The target was the BRCT domain of protein hsr-9 from Caenorhabditis elegans.

Target sequence: IGKNIFTGKVFMLTSANRSNSASVPSMFKKKNLMNFITQNGGIVTEQLNSFQERYSNYEPLLISDTYYRTHKYLAALARGVPCVNNTWLQACGEQGKCVDYTDYVL

Starting minibinder: EDASLDQLAEIRDIFKERVEKHGNKEERREVGEVAGLLKKALDAEKKGKKPMSKKKKNKVKKFIKKAKGYPQLVRNFATFAKAVLDTLGLSNN

Every structure and binding outcome described here was predicted by computation rather than measured.

## Design 1: L8Y, R18N, I64R

In the binder's helix 1, L8 grazed target L74, while R18 hydrogen-bonded to the backbone of target A78 and lay against target R79. I64, in helix 3, had no lasting target contact. Together, the mutations were predicted to bind the target far better, making this the current lead.

Y8 rested against L74, while binder F80 and A83 left it. N18 kept the backbone bond without touching R79, and R64 stayed off the interface. A larger ring beside L74 and one less positive charge beside R79 may both have helped, but neither was tested alone.

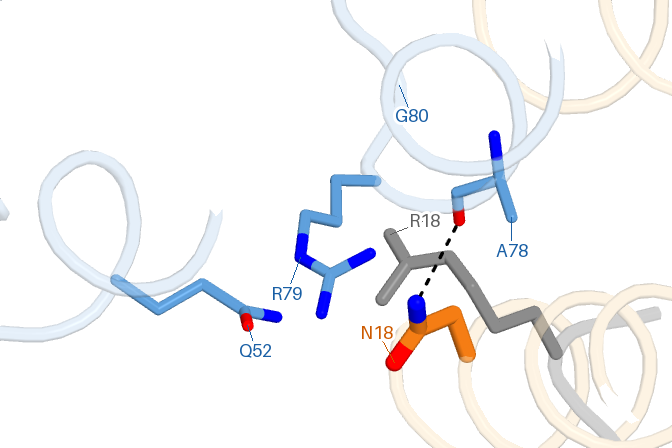
R18N near target A78 and R79, with the old side chain gray, the new one orange and target residues blue. Each close-up shows one of several predicted models, with close polar atoms joined by dashes; some don't hold up in repeat predictions, and the text doesn't count them.

## Design 2: Q7E, N18R, G23A

Binder Q7 lay against target H71, N18 bonded to the backbone of target A78, and loop residue G23 made no stable contact. The predicted outcome was a loss of affinity.

E7 still met H71, and A23 gained no partner. R18 bonded to the backbones of both A78 and R79. Crowding two arginines together may have outweighed the added bond, though the other mutations could also have been responsible.

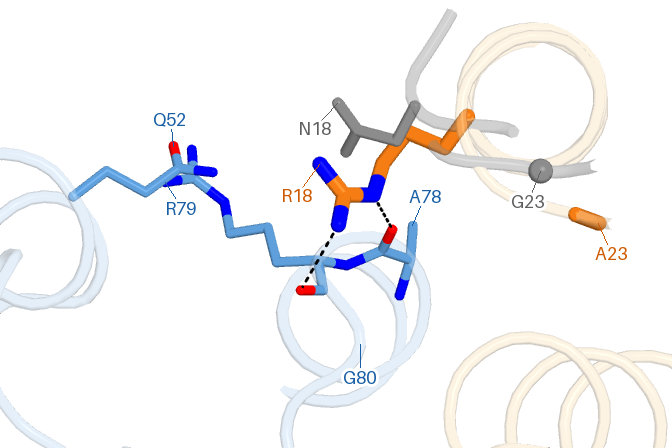
N18R and G23A, with target Q52, A78, R79 and G80.

## Design 3: N18Y

This mutation changed only the asparagine that bonded to the backbone of target A78. I'd call N18Y a heavy loser for predicted binding.

Y18 bonded to target Q52 and leaned on R79, but the A78 bond vanished, as did binder L73's contact with target G80. The site seemed to prefer a compact, neutral hydrogen-bond donor.

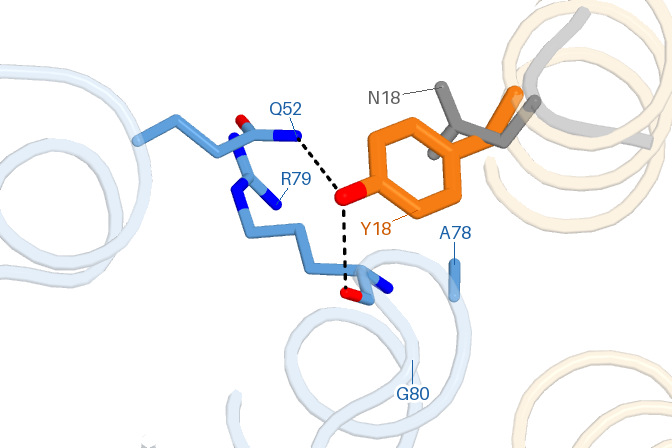
N18Y among target Q52, A78, R79 and G80.

## Design 4: R12Y

R12, in the binder's helix 1, had no consistent contact with the target. Predicted affinity improved with R12Y, which became the current lead.

Y12 did not engage the target either. Binder A83 regained target L74, while binder A3 and L73 lost their hold on target H71 and G80, respectively. These shifts did not clearly explain the gain, which may have been indirect.

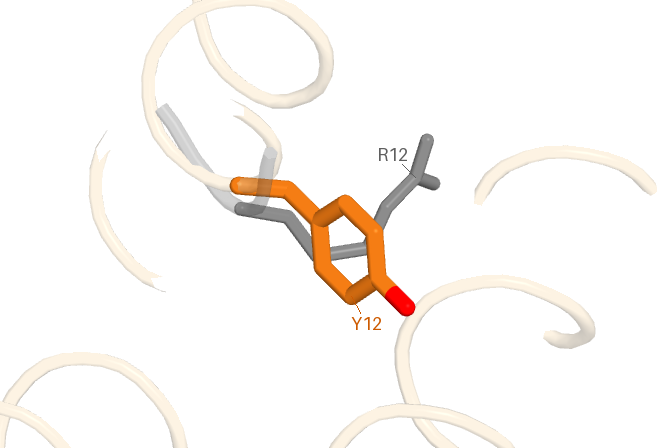
R12Y, with no target residue close enough to draw.

## Design 5: K57A

K57 sat in the binder's helix 3, outside the interface. K57A left modelled binding about as it was and was not kept.

A57 also stayed clear of the target, so the long, charged side chain had probably contributed little.

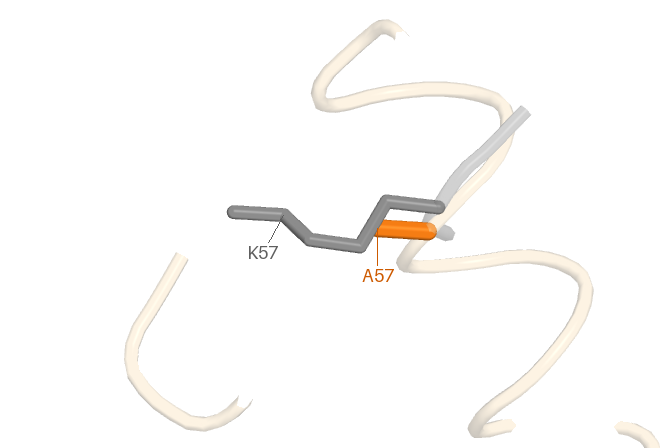
K57A, with no target residue nearby.

## Design 6: Q7R, E10K, F80Y

Binder Q7 rested on target H71, which E10 only brushed. F80, in helix 4, lightly touched target L77. These changes sharply decreased the binder's predicted affinity.

The binder could not be placed reliably, so its new contacts were unknown. Added positive charge around H71 was one possible cause, inseparable here from F80Y.

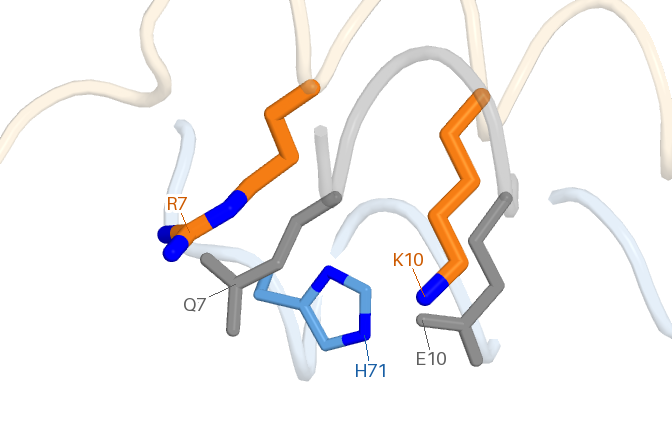
Q7R and E10K with target H71.

## Design 7: Q7M, F15W, T79V

Binder Q7 contacted target H71, F15 covered target L77 and A78, and T79 met target Y67 and L77. This variant was expected to bind far worse.

All the replacements kept the same partners, leaving the loss unexplained by contacts. Tryptophan's bulk or the removal of polar groups might have spoiled the fit.

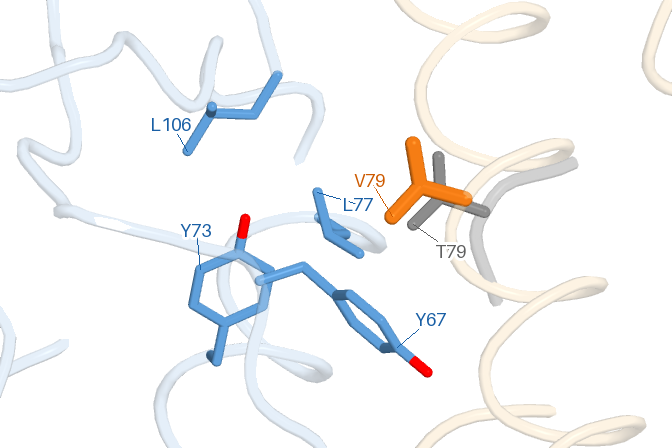
T79V near target Y67, Y73, L77 and L106.

## Design 8: P71S

P71 lay in a binder loop without a regular target partner. For P71S, the prediction was essentially no change in affinity, and the current lead stood.

S71 found no partner either, and binder A83 slipped off target L74. The loop apparently did not need proline's rigidity.

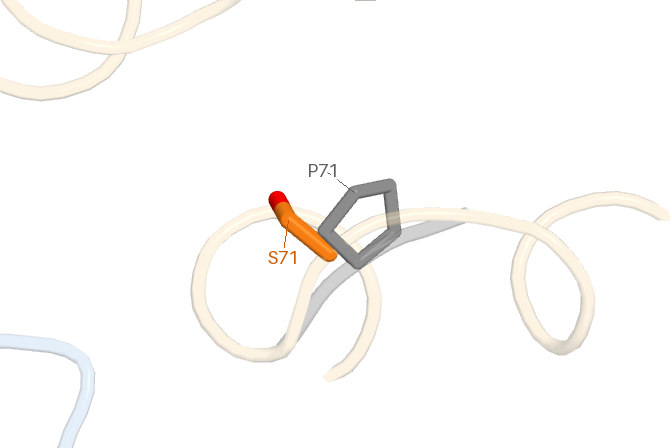
P71S, with no target residue within drawing range.

## Design 9: E10L

Binder E10 made only glancing contact with target H71. I'd call E10L neutral for predicted binding, and it was not carried forward.

L10 formed no lasting contact. A hydrophobic side chain at this edge of the interface probably had little to bury itself against.

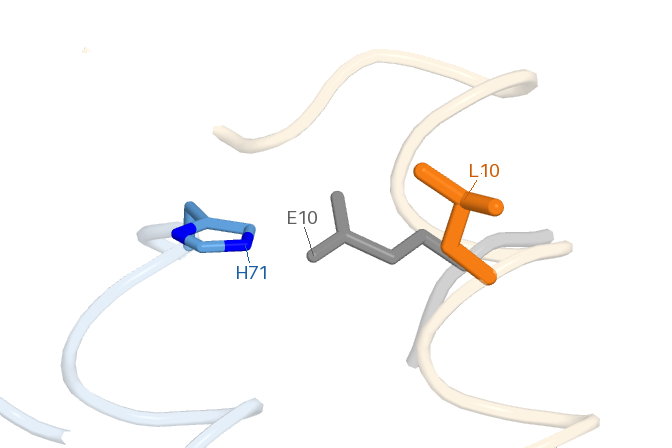
E10L beside target H71.

## Design 10: L73N

L73, in the binder's helix 4, skimmed target L77, A78 and G80. Modelled affinity was compromised by L73N.

N73 only grazed G80, and binder N18 lost its bond to the A78 backbone, although binder A3 regained target H71. The leucine may have supported that bond by filling nonpolar space nearby.

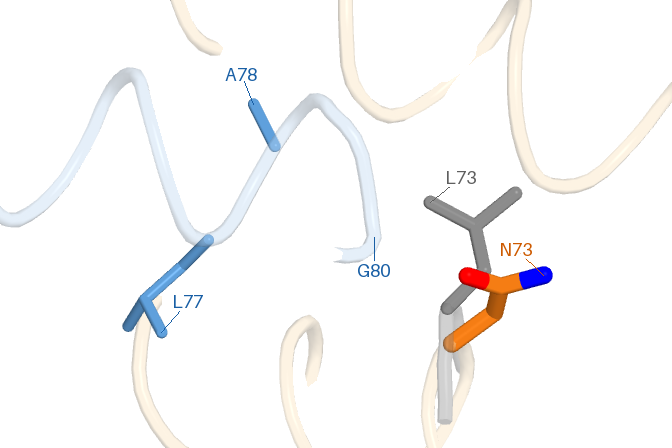
L73N near target L77, A78 and G80.

## Design 11: D86E

D86, in the binder's helix 4, hydrogen-bonded to target Y67 and lay against target R69. D86E strengthened predicted binding and became the current lead.

E86 kept both interactions, settled against Y67 as binder A83 left it, and formed a salt bridge with R69. The extra methylene probably gave the carboxylate the reach to pair with the arginine.

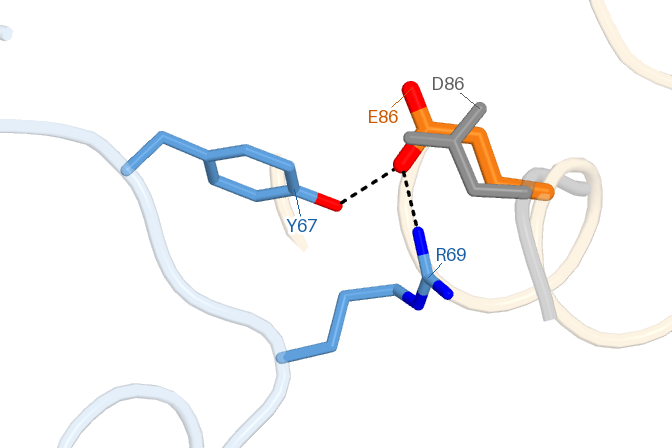
D86E with target Y67 and R69.

## Design 12: D2E, F15E, K82R

Binder D2 formed a salt bridge with target R69, F15 covered target L77 and A78, and K82 lay along target Y67. The changes greatly decreased computed affinity.

E2 and R82 preserved their contacts, but E15 lost L77. Binder Q72 also lost target P82, and binder N76 lost its bond to the backbone of target V81. A charge on a nonpolar patch was the likeliest culprit, though F15E was not isolated.

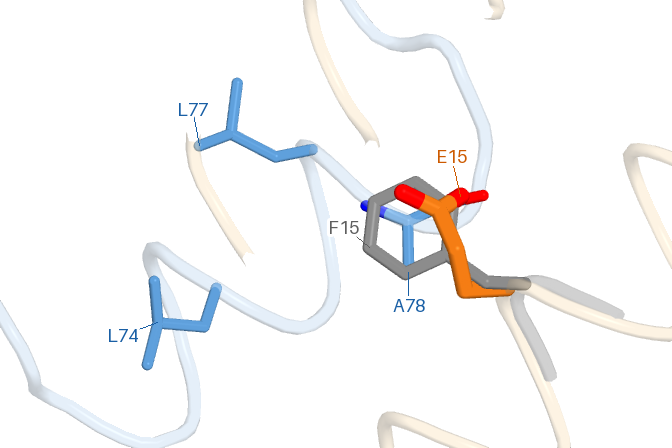
F15E facing target L74, L77 and A78.

## Design 13: Q7H, A83P, E86V

Binder Q7 met target H71, A83 touched target R69 and L74, and E86 held target Y67 and R69. This variant was predicted to bind much worse.

No trustworthy binding arrangement emerged. Proline could have distorted helix 4, and valine could form neither a salt bridge nor a side-chain hydrogen bond, but the blame could not be divided.

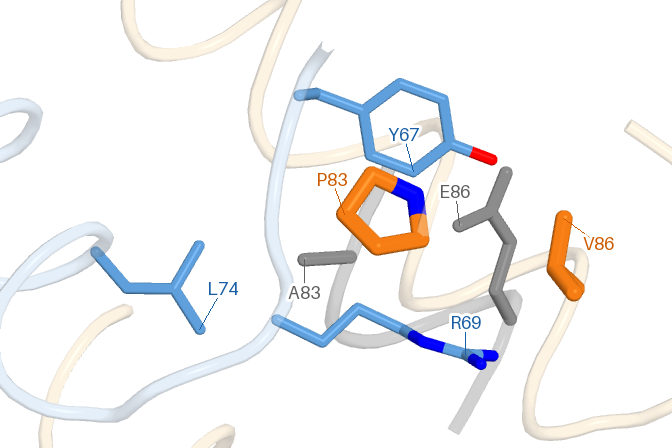
A83P and E86V near target Y67, R69 and L74.

## Design 14: D2Y, F80V, E86N

Binder D2 and E86 both formed salt bridges with target R69, and E86 also bonded to target Y67. Binder F80 brushed target L77. The predicted outcome was a large loss of affinity.

Y2 lay against R69 and V80 against L77, while N86 scarcely reached R69 and lost Y67. Stripping R69 of its acidic partners plausibly drove the loss, though a smaller residue at 80 could also have loosened the binder's core.

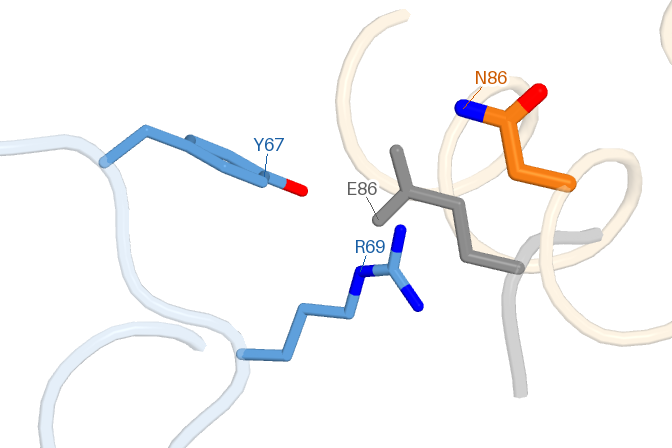
E86N with target Y67 and R69.

## Design 15: Q72R, N76Q, S91D

In the binder's helix 4, Q72 touched target P82, while N76 rested on target L77 and bonded to the backbones of L77 and V81. Loop residue S91 had no stable partner. I'd call this set a loser for predicted binding.

R72 added a bond to the backbone of target G80, Q76 kept the asparagine's bonds, and D91 stayed free. However, binder N18 lost its bond to target A78. The longer side chains may have nudged the helices out of position.

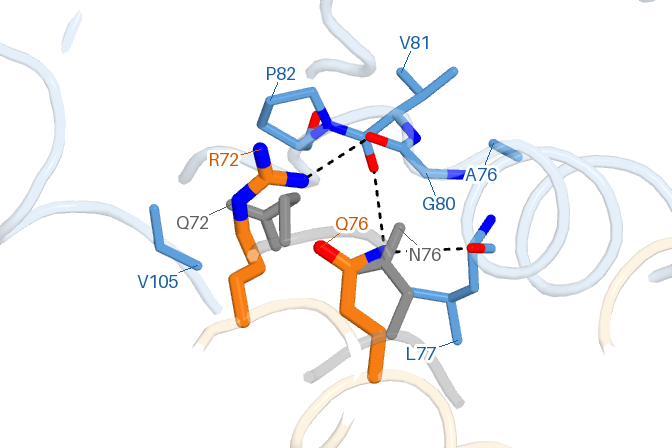
N76Q and Q72R near target L77, G80, V81 and P82.

## Design 16: N76D

Here the binder asparagine bonded to the backbones of target L77 and V81 was changed alone. Predicted affinity was compromised.

D76 still touched L77 but lost the backbone bonds, and binder Q72 left target P82. Aspartate matches asparagine in size but lacks its amide NH2, so it probably could not satisfy the backbone carbonyls.

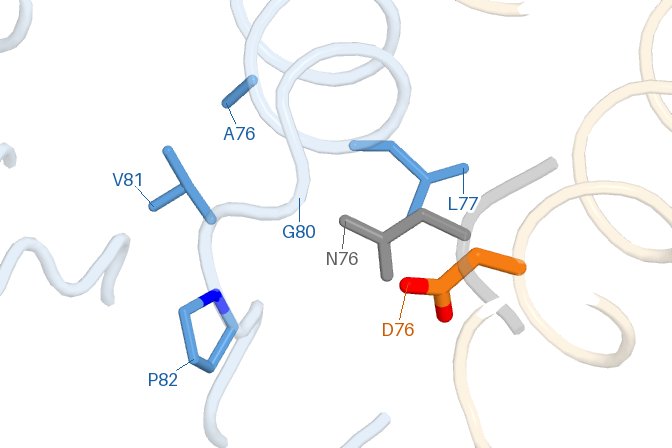
N76D beside target L77 and V81.

## Design 17: D2Y, I14E, Q72Y

Binder D2 paired with target R69, I14 lay across target A78 and R79, and Q72 touched target P82. These mutations weakened modelled binding.

Y2 touched R69 without a salt bridge, E14 formed one with R79, and Y72 extended to target Y101 and V105. The new contacts apparently did not repay the loss of the acid at 2, the nonpolar residue at 14, or both.

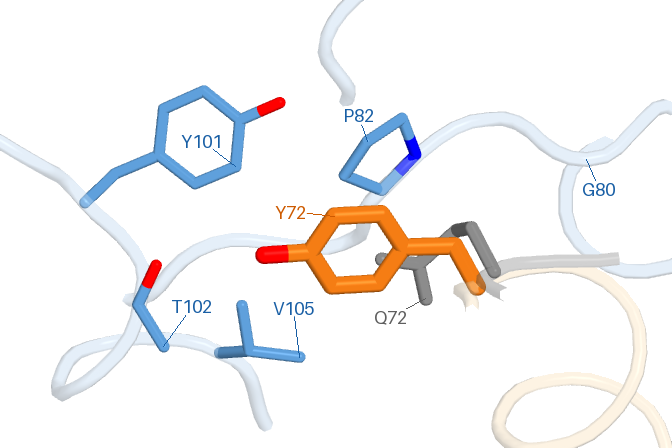
Q72Y near target P82, Y101 and V105.

## Design 18: E10D

Binder E10 again only brushed target H71. The E10D change did not appreciably alter predicted affinity and was not kept.

The shorter D10 had no persistent contact. As with leucine, the result suggested that this marginal touch mattered little.

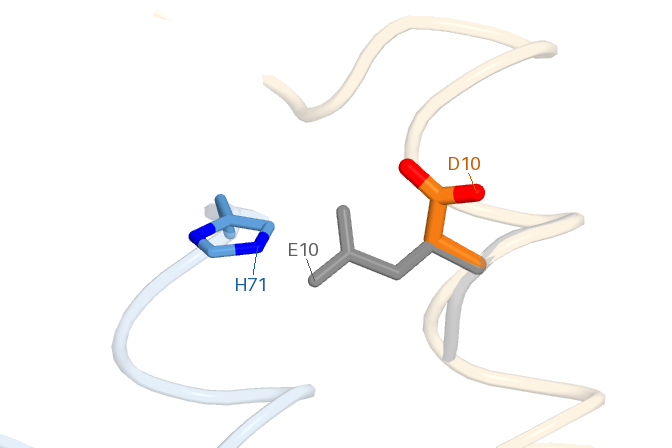
E10D beside target H71.

## What the predictions favored

The best overall was design 11, carrying L8Y, R12Y, R18N, I64R and D86E. It had a confidently modelled interface and was predicted to bind far better than the start.

Final sequence: EDASLDQYAEIYDIFKENVEKHGNKEERREVGEVAGLLKKALDAEKKGKKPMSKKKKNKVKKFRKKAKGYPQLVRNFATFAKAVLETLGLSNN

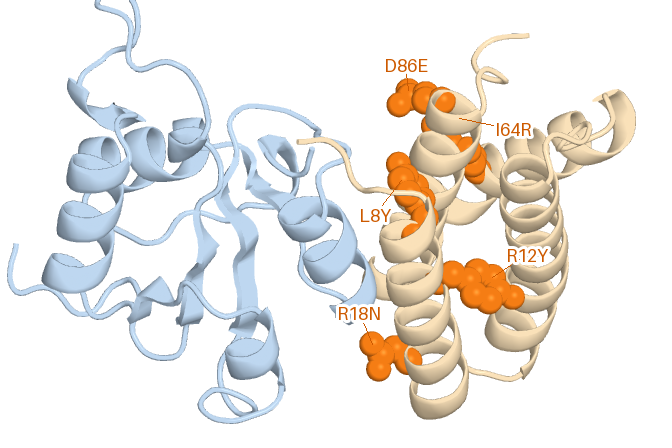
The final complex, with the target pale blue, the binder pale orange and side chains that differ from the start as orange spheres.

The predictions favored a nonpolar center, with binder Y8, I11, I14, F15 and A83, alongside T79, covering target L74, A75, L77 and A78. Binder Q7 lay against target H71. Small neutral amides at binder positions 18 and 76 suited the backbone of target L77, A78 and V81, with leucine at 73 apparently in support. Target R69 was best served by acids at binder positions 2 and 86, with glutamate preferred at 86, where it also engaged target Y67.

Binder positions 10, 57 and 71 tolerated the single mutations tried, while tyrosine at 12 helped without a direct contact. The predictions argued against tyrosine at 18, asparagine at 73 and aspartate at 76. Less certainly, because these came in combinations, they also disfavored charge at 14 or 15, proline at 83 and removing the acids around target R69.